Interviewer: The target is a DUF3077 domain-containing protein from Burkholderiaceae: MPQFQTSQQFLAQGLIPRLDACFRRIETSGTLVRSHATVYAAFLSDLMENRIDASNPSVGDMLGMVGEFCDLVELEYASTH

The starting antibody Fv, numbered sequentially along each chain, is: VH: QVQLQQSGTELMRPGASVKISCKAFGYFFKYFGMNWMKQRPGQGLDWIGYIIPFNGATTNNRKFKGKATLTVDRSSSTAYMELSSLTSEDSAVYYCARPNFLPYRLAYWGQGTLVTVSA VL: DIVLTQSPTYLAVSLGQRATISCRASESVSNIGSLGRHWYQQKPGQPPKLLIYRASTLQSGIPARFSGSGSRTDFTLTINPVETDDVATYYCQQSDGDRATFGSGTKLEIK

This is the structural model for those sequences.
């Protein structure tokens, strides 16, 4: 039987393709923007691989941060294309 | 609950160096950047720089290049700032702060560390 | 570098009245950075406290009499009605995704 998936892991699963698309859109951005994207990717991987406790309240904060980051990158991309 | 605990008051002489600490509690330290700010008595806030514990990536205010060095120790969930070649201009309260969402949205602040540089 | 100019530097307002603090950025920033427009309150001996983020969103636990507005290079903090607990120094902040800058500060007093 496959793994148990938490509600937080379900949300993370939806963010992965959005973040992947963001990596292409920020390729020419400053180092700090790209560093944040790398951190968010590592966080999502750690969450999906059960390397962090999905029930910890900080997981929700991080998922919000990733979502907001993707929203801003998408907004910036739309405004210049 | 998120908490940032800074090291205590530093009484320093000109020319020395000082390393102040900011120990983090209640969150996954490596995923959240740490900001440092300077505030001289009766004056406003100067942003010194930002460090991401995950990979050590930093950005510093040009004003503090060569003055402030930011590091982290992920095993102890502690951020550090070292000030070099101290002068009386470095006398200030120094704050660490963590964002709650986007970088620079500083919802969580340490209590401050007073550094006094006197001849 | 972006310079944030706050006005006024000093503001005295009667209890129950409206206080308005302005912040002007020296230049416009990209969309990613421009959403880093925040307001902080600082009382003596304490670290700053986040009031408003993304120009107009109220931080959790902050009274609704605080509000923010504006865009691009100009944004404002409004306190209405002013209460005695609001005596403090207020700072605006702008980030561009790589750097952060604080405004010069506005000291609010009750007259």
């Amino acid at each position: 039987m496959p793994q148990f998936q938490t509600s937080q892991q379900f949300l993370a699963q939806g963010l992965i393709p959005r973040l992947d698309a963001c990596f292409r859109r920020i390729e020419t951005s400053g180092t700090l923007v790209r560093s944040h994207a790398t951190v968010y990717a590592a966080f999502l991987s750690d969450l999906m691989e059960n390397r962090i406790d999905a029930s910890n309240p900080s997981v929700g904060d991080m998922l919000g941060m990733v979502g907001e980051f993707c929203d801003l990158v998408e907004l910036e991309y739309a405004s210049t294309h | 609950q998120v908490q940032l605990q800074q090291s205590g008051t530093e009484l320093m002489r000109p020319g020395a160096s000082v390393k102040i600490s900011c120990k983090a509690f209640g969150y996954f330290f490596k995923y959240f950047g740490m900001n440092w700010m300077k505030q001289r008595p009766g004056q406003g806030l100067d942003w010194i720089g930002y460090i991401i514990p995950f990979n050590g990536a930093t950005t510093n205010n040009r004003k503090f290049k060569g003055k402030a060095t930011l590091t982290v120790d992920r095993s102890s969930s502690t951020a550090y700032m070292e000030l070099s070649s101290l002068t009386s201009e470095d006398s200030a309260v120094y704050y660490c702060a963590r964002p709650n969402f986007l970088p620079y949205r500083l919802a969580y602040w340490g209590q401050g560390t007073l550094v006094t540089v006197s001849a | 570098d972006i310079v944030l100019t706050q006005s006024p530097t000093y503001l005295a307002v009667s209890l129950g009245q409206r206080a308005t603090i302005s912040c002007r950025a020296s230049e416009s920033v990209s969309n990613i950075g421009s959403l880093g427009r925040h307001w902080y309150q600082q009382k003596p001996g304490q670290p700053p406290k986040l009031l408003i983020y993304r120009a107009s969103t109220l931080q959790s636990g902050i009274p609704a009499r605080f509000s923010g507005s504006g865009s691009r290079t100009d944004f404002t903090l409004t306190i209405n009605p002013v209460e005695t607990d609001d005596v403090a120094t207020y700072y605006c902040q702008q980030s561009d995704g790589d750097r952060a800058t604080f405004g010069s500060g506005t000291k609010l007093e009750i007259k």

How does it sit?

Designer: It lies across a largely helical face. Heavy-chain aromatics cover target His36, Val39, Phe43, Met62 and Met65. Heavy-chain Lys30 pairs with target Asp46, while heavy-chain Arg105 and light-chain Arg54 pair with target Glu68. All structures and binding effects here are computed, not measured.

Interviewer: Is binding lost with heavy-chain L102F plus light-chain N31Y?

Designer: No, it's predicted to be preserved. Phe102 meets target Phe69 where leucine met Glu68 and Leu72. Tyr31 rests against target Glu76 without asparagine's backbone hydrogen bond. These trades may balance, and the parent sequence stays.

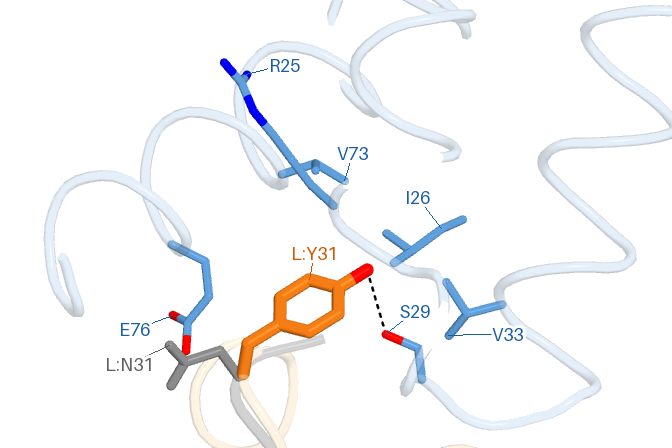
Light-chain N31Y near target Val73 and Glu76, with the old side chain gray, the new one orange and target residues blue. Throughout, dashed lines are the polar contacts of just the one model drawn; the text counts only contacts that most of the models share.

Interviewer: How does binding shift, if at all, with heavy-chain Y27H plus light-chain N31H?

Designer: It shifts downward in the prediction. His27 hydrogen-bonds to target Asn56, where tyrosine only grazed Ser58, and His31 keeps the backbone bond to target Glu76. However, heavy-chain Tyr50 and Ile52 lose packing against target His36 and Leu32, respectively, which may outweigh the gain.

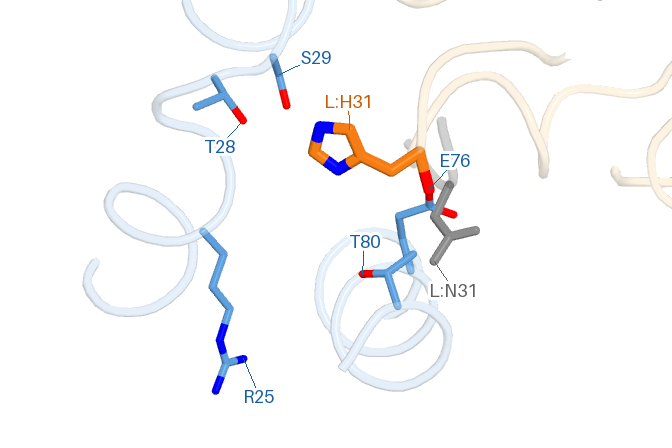
Light-chain N31H near target Glu76 and Thr80.

Interviewer: How does light-chain I32V compare with the parent sequence?

Designer: Its predicted affinity matches closely. The shorter valine gives up isoleucine's contacts with target Val73 and Glu76, so these seem dispensable. It isn't carried forward.

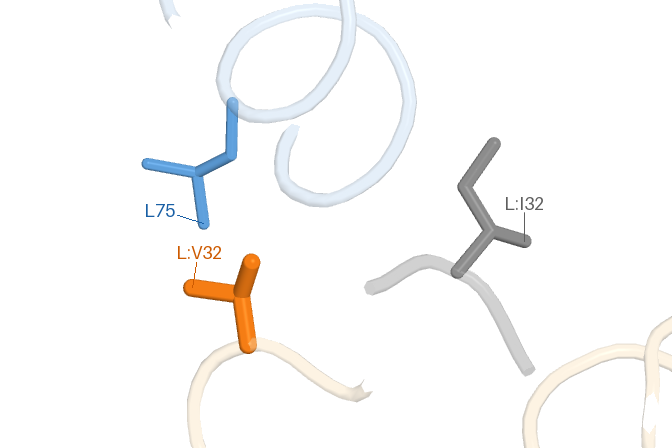
Light-chain I32V with target Leu75.

Interviewer: Does heavy-chain Y104G cost binding?

Designer: No, predicted binding improves. Tyrosine lay against target Leu32. Glycine makes no steady contact, but nearby heavy-chain Leu102 now reaches target His36. Removing the ring may let the CDR-H3 loop settle better, and this mutant becomes the parent sequence.

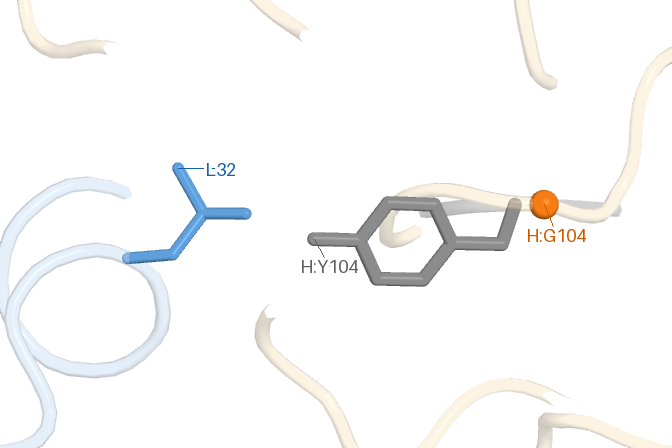
Heavy-chain Y104G beside target Leu32.

Interviewer: Which way does heavy-chain F32Y move binding?

Designer: It's predicted to stay about level. Either ring lies against target Met62 and Met65, whose flexible, sulfur-containing side chains suit aromatics. The hydroxyl brings no evident advantage, so the parent sequence stands.

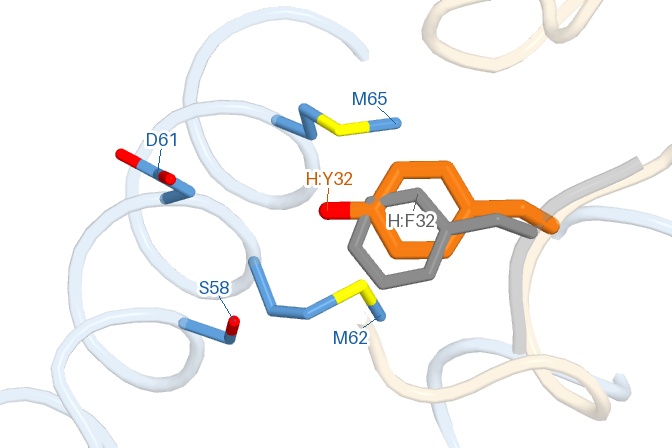
Heavy-chain F32Y beside target Met62 and Met65.

Interviewer: How does heavy-chain L102V with light-chain I32V compare?

Designer: It falls far short in predicted affinity. Val102 loses leucine's contact with target His36, and Val32 only brushes target Leu72 and Glu76, where isoleucine had no steady contact in this parent sequence. Light-chain Asp98 also loses its hydrogen bond to the target's Leu32 backbone.

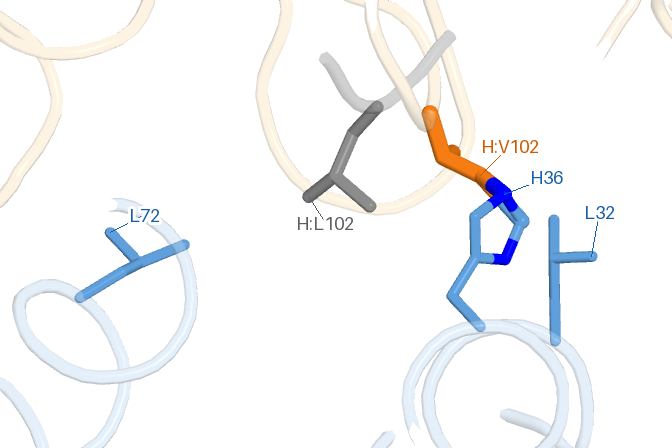
Heavy-chain L102V near target Leu32, His36 and Leu72.

Interviewer: Is binding lost with heavy-chain L102V alone?

Designer: Yes, predicted binding declines, though less than with the pair. Valine touches target Glu68 and Leu72 instead of His36. Being shorter and branched close to the backbone, it probably fills this space less well than leucine.

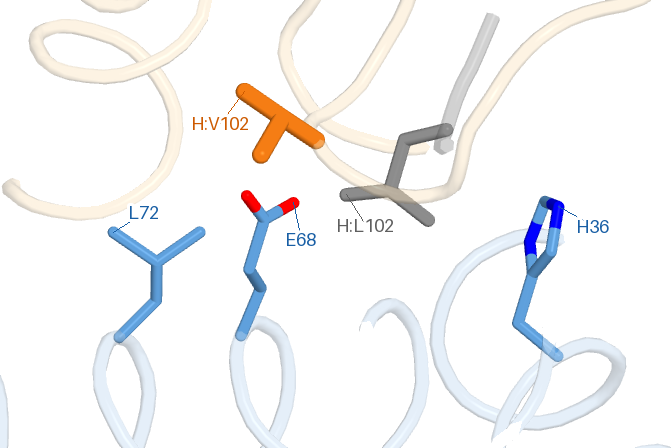
Heavy-chain L102V among target His36, Glu68 and Leu72.

Interviewer: How does binding respond to heavy-chain Y27L plus light-chain R54G?

Designer: It drops sharply in the prediction. Leu27 meets target Met65 rather than skimming Ser58, while Gly54 cannot form arginine's salt bridge to target Glu68. The binder shifts, and heavy-chain Arg105 loses its bridge too. Leaving Glu68 unpaired is a plausible cause, though the replacements aren't separated.

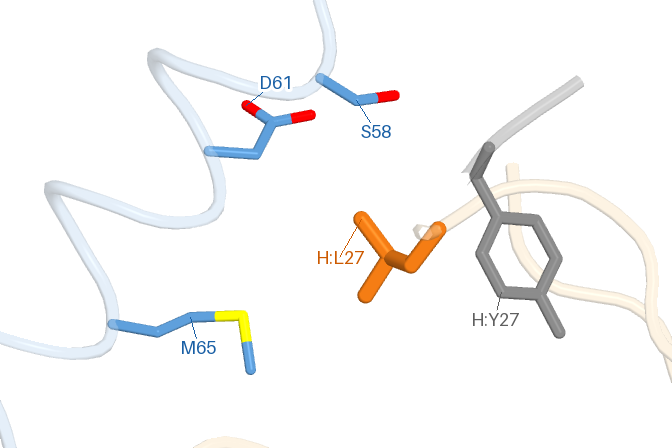
Heavy-chain Y27L near target Ser58, Asp61 and Met65.

Interviewer: How does the mutant with heavy-chain F28L and F32Y compare?

Designer: It outperforms the parent sequence in predicted affinity, and both replacements carry forward. Phe28 touched target Ile52 and Asn56. Leu28 keeps Asn56 and adds packing and a backbone hydrogen bond at Ser58, perhaps because a smaller side chain allows a closer approach. Tyr32 still covers the target methionines. Since F32Y alone changed little, F28L seems to make the difference, at least alongside tyrosine.

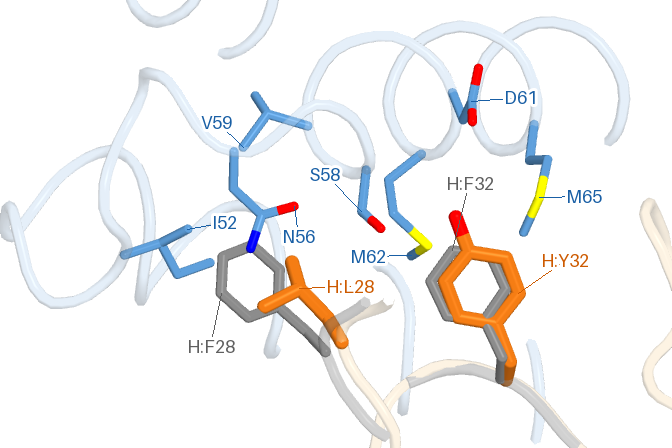
Heavy-chain F28L and F32Y near target Asn56, Ser58, Met62 and Met65.

Interviewer: Is binding lost with heavy-chain L102V and L106F?

Designer: Yes, it's predicted to decline. Leu102 now spans target His36 and Phe69, and valine exchanges both for Tyr40. Neither residue at heavy-chain 106 holds a target contact. The loss resembles that from valine alone, leaving phenylalanine's role unclear.

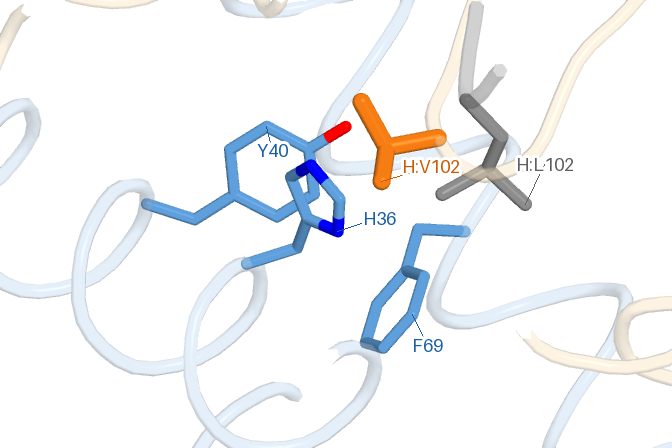
Heavy-chain L102V among target His36, Tyr40 and Phe69.

Interviewer: How does binding shift with light-chain S30D and N31E?

Designer: Downward, by prediction. Asp30 loses serine's faint touch on target Glu76. Glu31 lies against target Glu76 and Thr80, but lacks asparagine's hydrogen bonds to Glu76 and Ser79. Two new negative charges near a target glutamate may also be repelled.

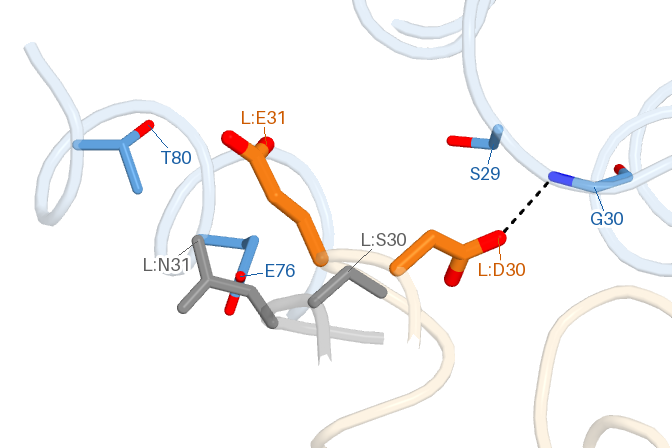
Light-chain S30D and N31E near target Glu76 and Thr80.

Interviewer: Where does heavy-chain P103L with light-chain I32V stand?

Designer: It falls short in predicted affinity. Leu103 abandons proline's contacts with target Leu32 and His36 for Leu72. Light-chain Val32 keeps target Leu72 and adds Leu32 and Glu76. Proline's rigidity may hold the loop in place, although this pair can't establish that.

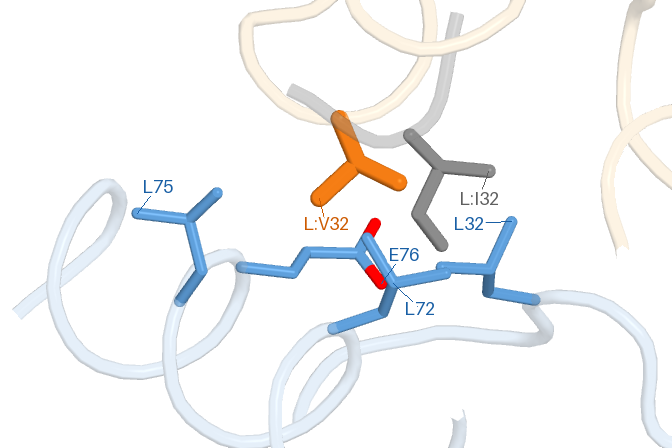
Light-chain I32V near target Leu32, Leu72 and Glu76.

Interviewer: Does heavy-chain Y32L plus light-chain S30T weaken binding?

Designer: Yes, in the prediction it does. Leucine still touches target Met62 and Met65, and threonine loses only a glancing contact with target Glu76. Heavy-chain Leu28 also slips off target Asn56. A ring may cover the methionines better, but the contacts don't settle the cause.

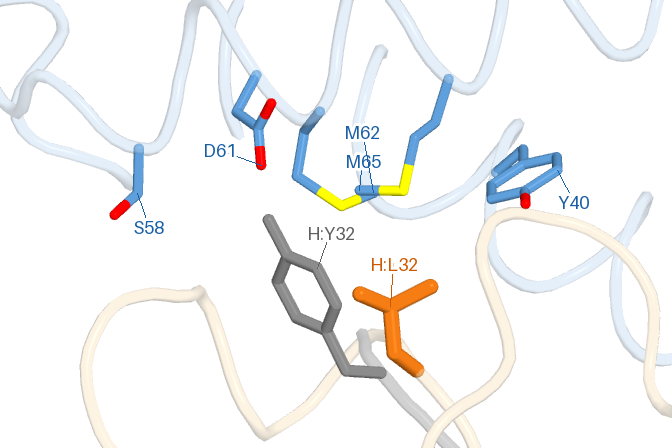
Heavy-chain Y32L beside target Met62 and Met65.

Interviewer: What shift comes from heavy-chain L102V alone in this parent sequence?

Designer: A large downward one is predicted. Valine scarcely reaches target His36 and loses Phe69, while heavy-chain Phe101 comes off target Glu68. Shortening this one side chain appears to loosen its surroundings too.

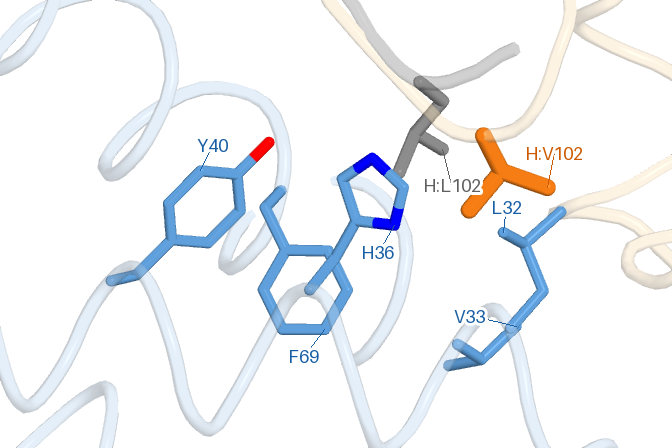
Heavy-chain L102V near target His36, Tyr40 and Phe69.

Interviewer: How does the mutant with heavy-chain Y27L and R105S compare?

Designer: Its predicted affinity is far lower. Leu27 meets target Asn56 instead of grazing Ser58, Ser105 loses the salt bridge to target Glu68, and the binder moves. Again an arginine's removal accompanies a large loss, but both cases include Y27L, which could contribute.

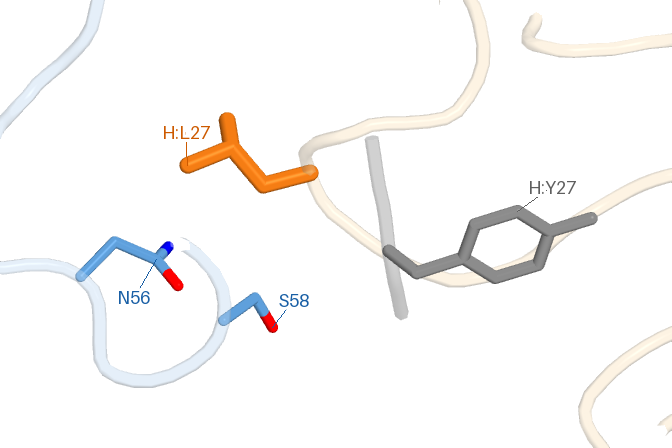
Heavy-chain Y27L near target Asn56 and Ser58.

Interviewer: Is binding lost with light-chain D96I and G97D?

Designer: Yes, predicted binding falls steeply. Asp96 lightly touched target Val33, and Gly97 skimmed target Leu32, Val33 and His36. Neither replacement holds a contact, and heavy-chain Ile52 and Leu102 both lose target His36. Replacing a flexible glycine may distort the loop, though either change could be responsible.

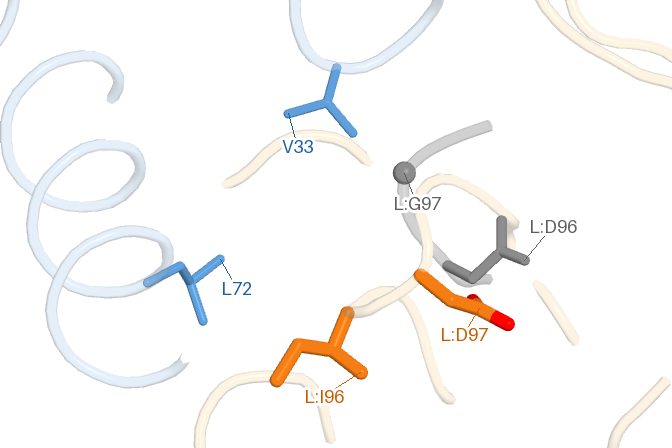
Light-chain D96I and G97D with target Val33 and Leu72.

Interviewer: Which design comes out best overall?

Designer: The one carrying heavy-chain F28L, F32Y and Y104G. It's predicted to bind far better than the start, with moderate confidence in the modelled interface: VH: QVQLQQSGTELMRPGASVKISCKAFGYLFKYYGMNWMKQRPGQGLDWIGYIIPFNGATTNNRKFKGKATLTVDRSSSTAYMELSSLTSEDSAVYYCARPNFLPGRLAYWGQGTLVTVSA VL: DIVLTQSPTYLAVSLGQRATISCRASESVSNIGSLGRHWYQQKPGQPPKLLIYRASTLQSGIPARFSGSGSRTDFTLTINPVETDDVATYYCQQSDGDRATFGSGTKLEIK

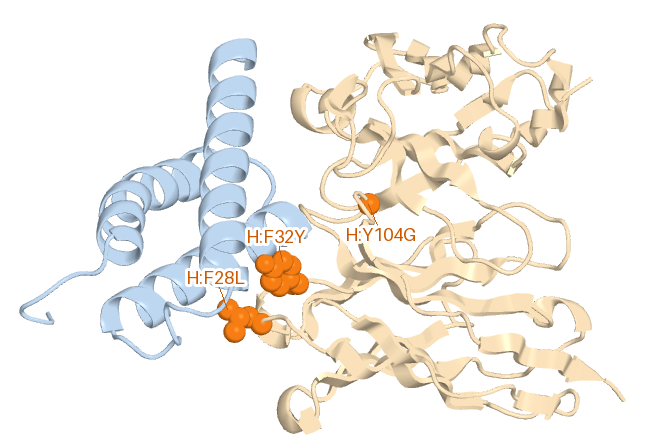
The final complex, with the target pale blue, the binder pale orange and side chains that differ from the start as orange spheres.

Interviewer: What does this target want from a binder?

Designer: The predictions favor hydrophobic coverage with well-placed polar partners. In the heavy chain, that means leucine at 102 against target His36 and Phe69, flanked by Phe101 and Pro103, with glycine rather than tyrosine at 104. Leucine suits 28, beside target Asn56 and Ser58, and an aromatic suits 32, over the methionines. Heavy-chain Tyr31, Tyr50, Ile52 and Phe54 cover the target helix from Leu32 to Phe43, though none was varied.

They also favor keeping heavy-chain Lys30 opposite target Asp46, both arginines at target Glu68, and light-chain Asn31 bonding to target Glu76 and Ser79. The clearest thing to avoid is valine at heavy-chain 102. Paired replacements also caution against removing either arginine, adding acids near target Glu76, or disturbing light-chain Asp96 and Gly97.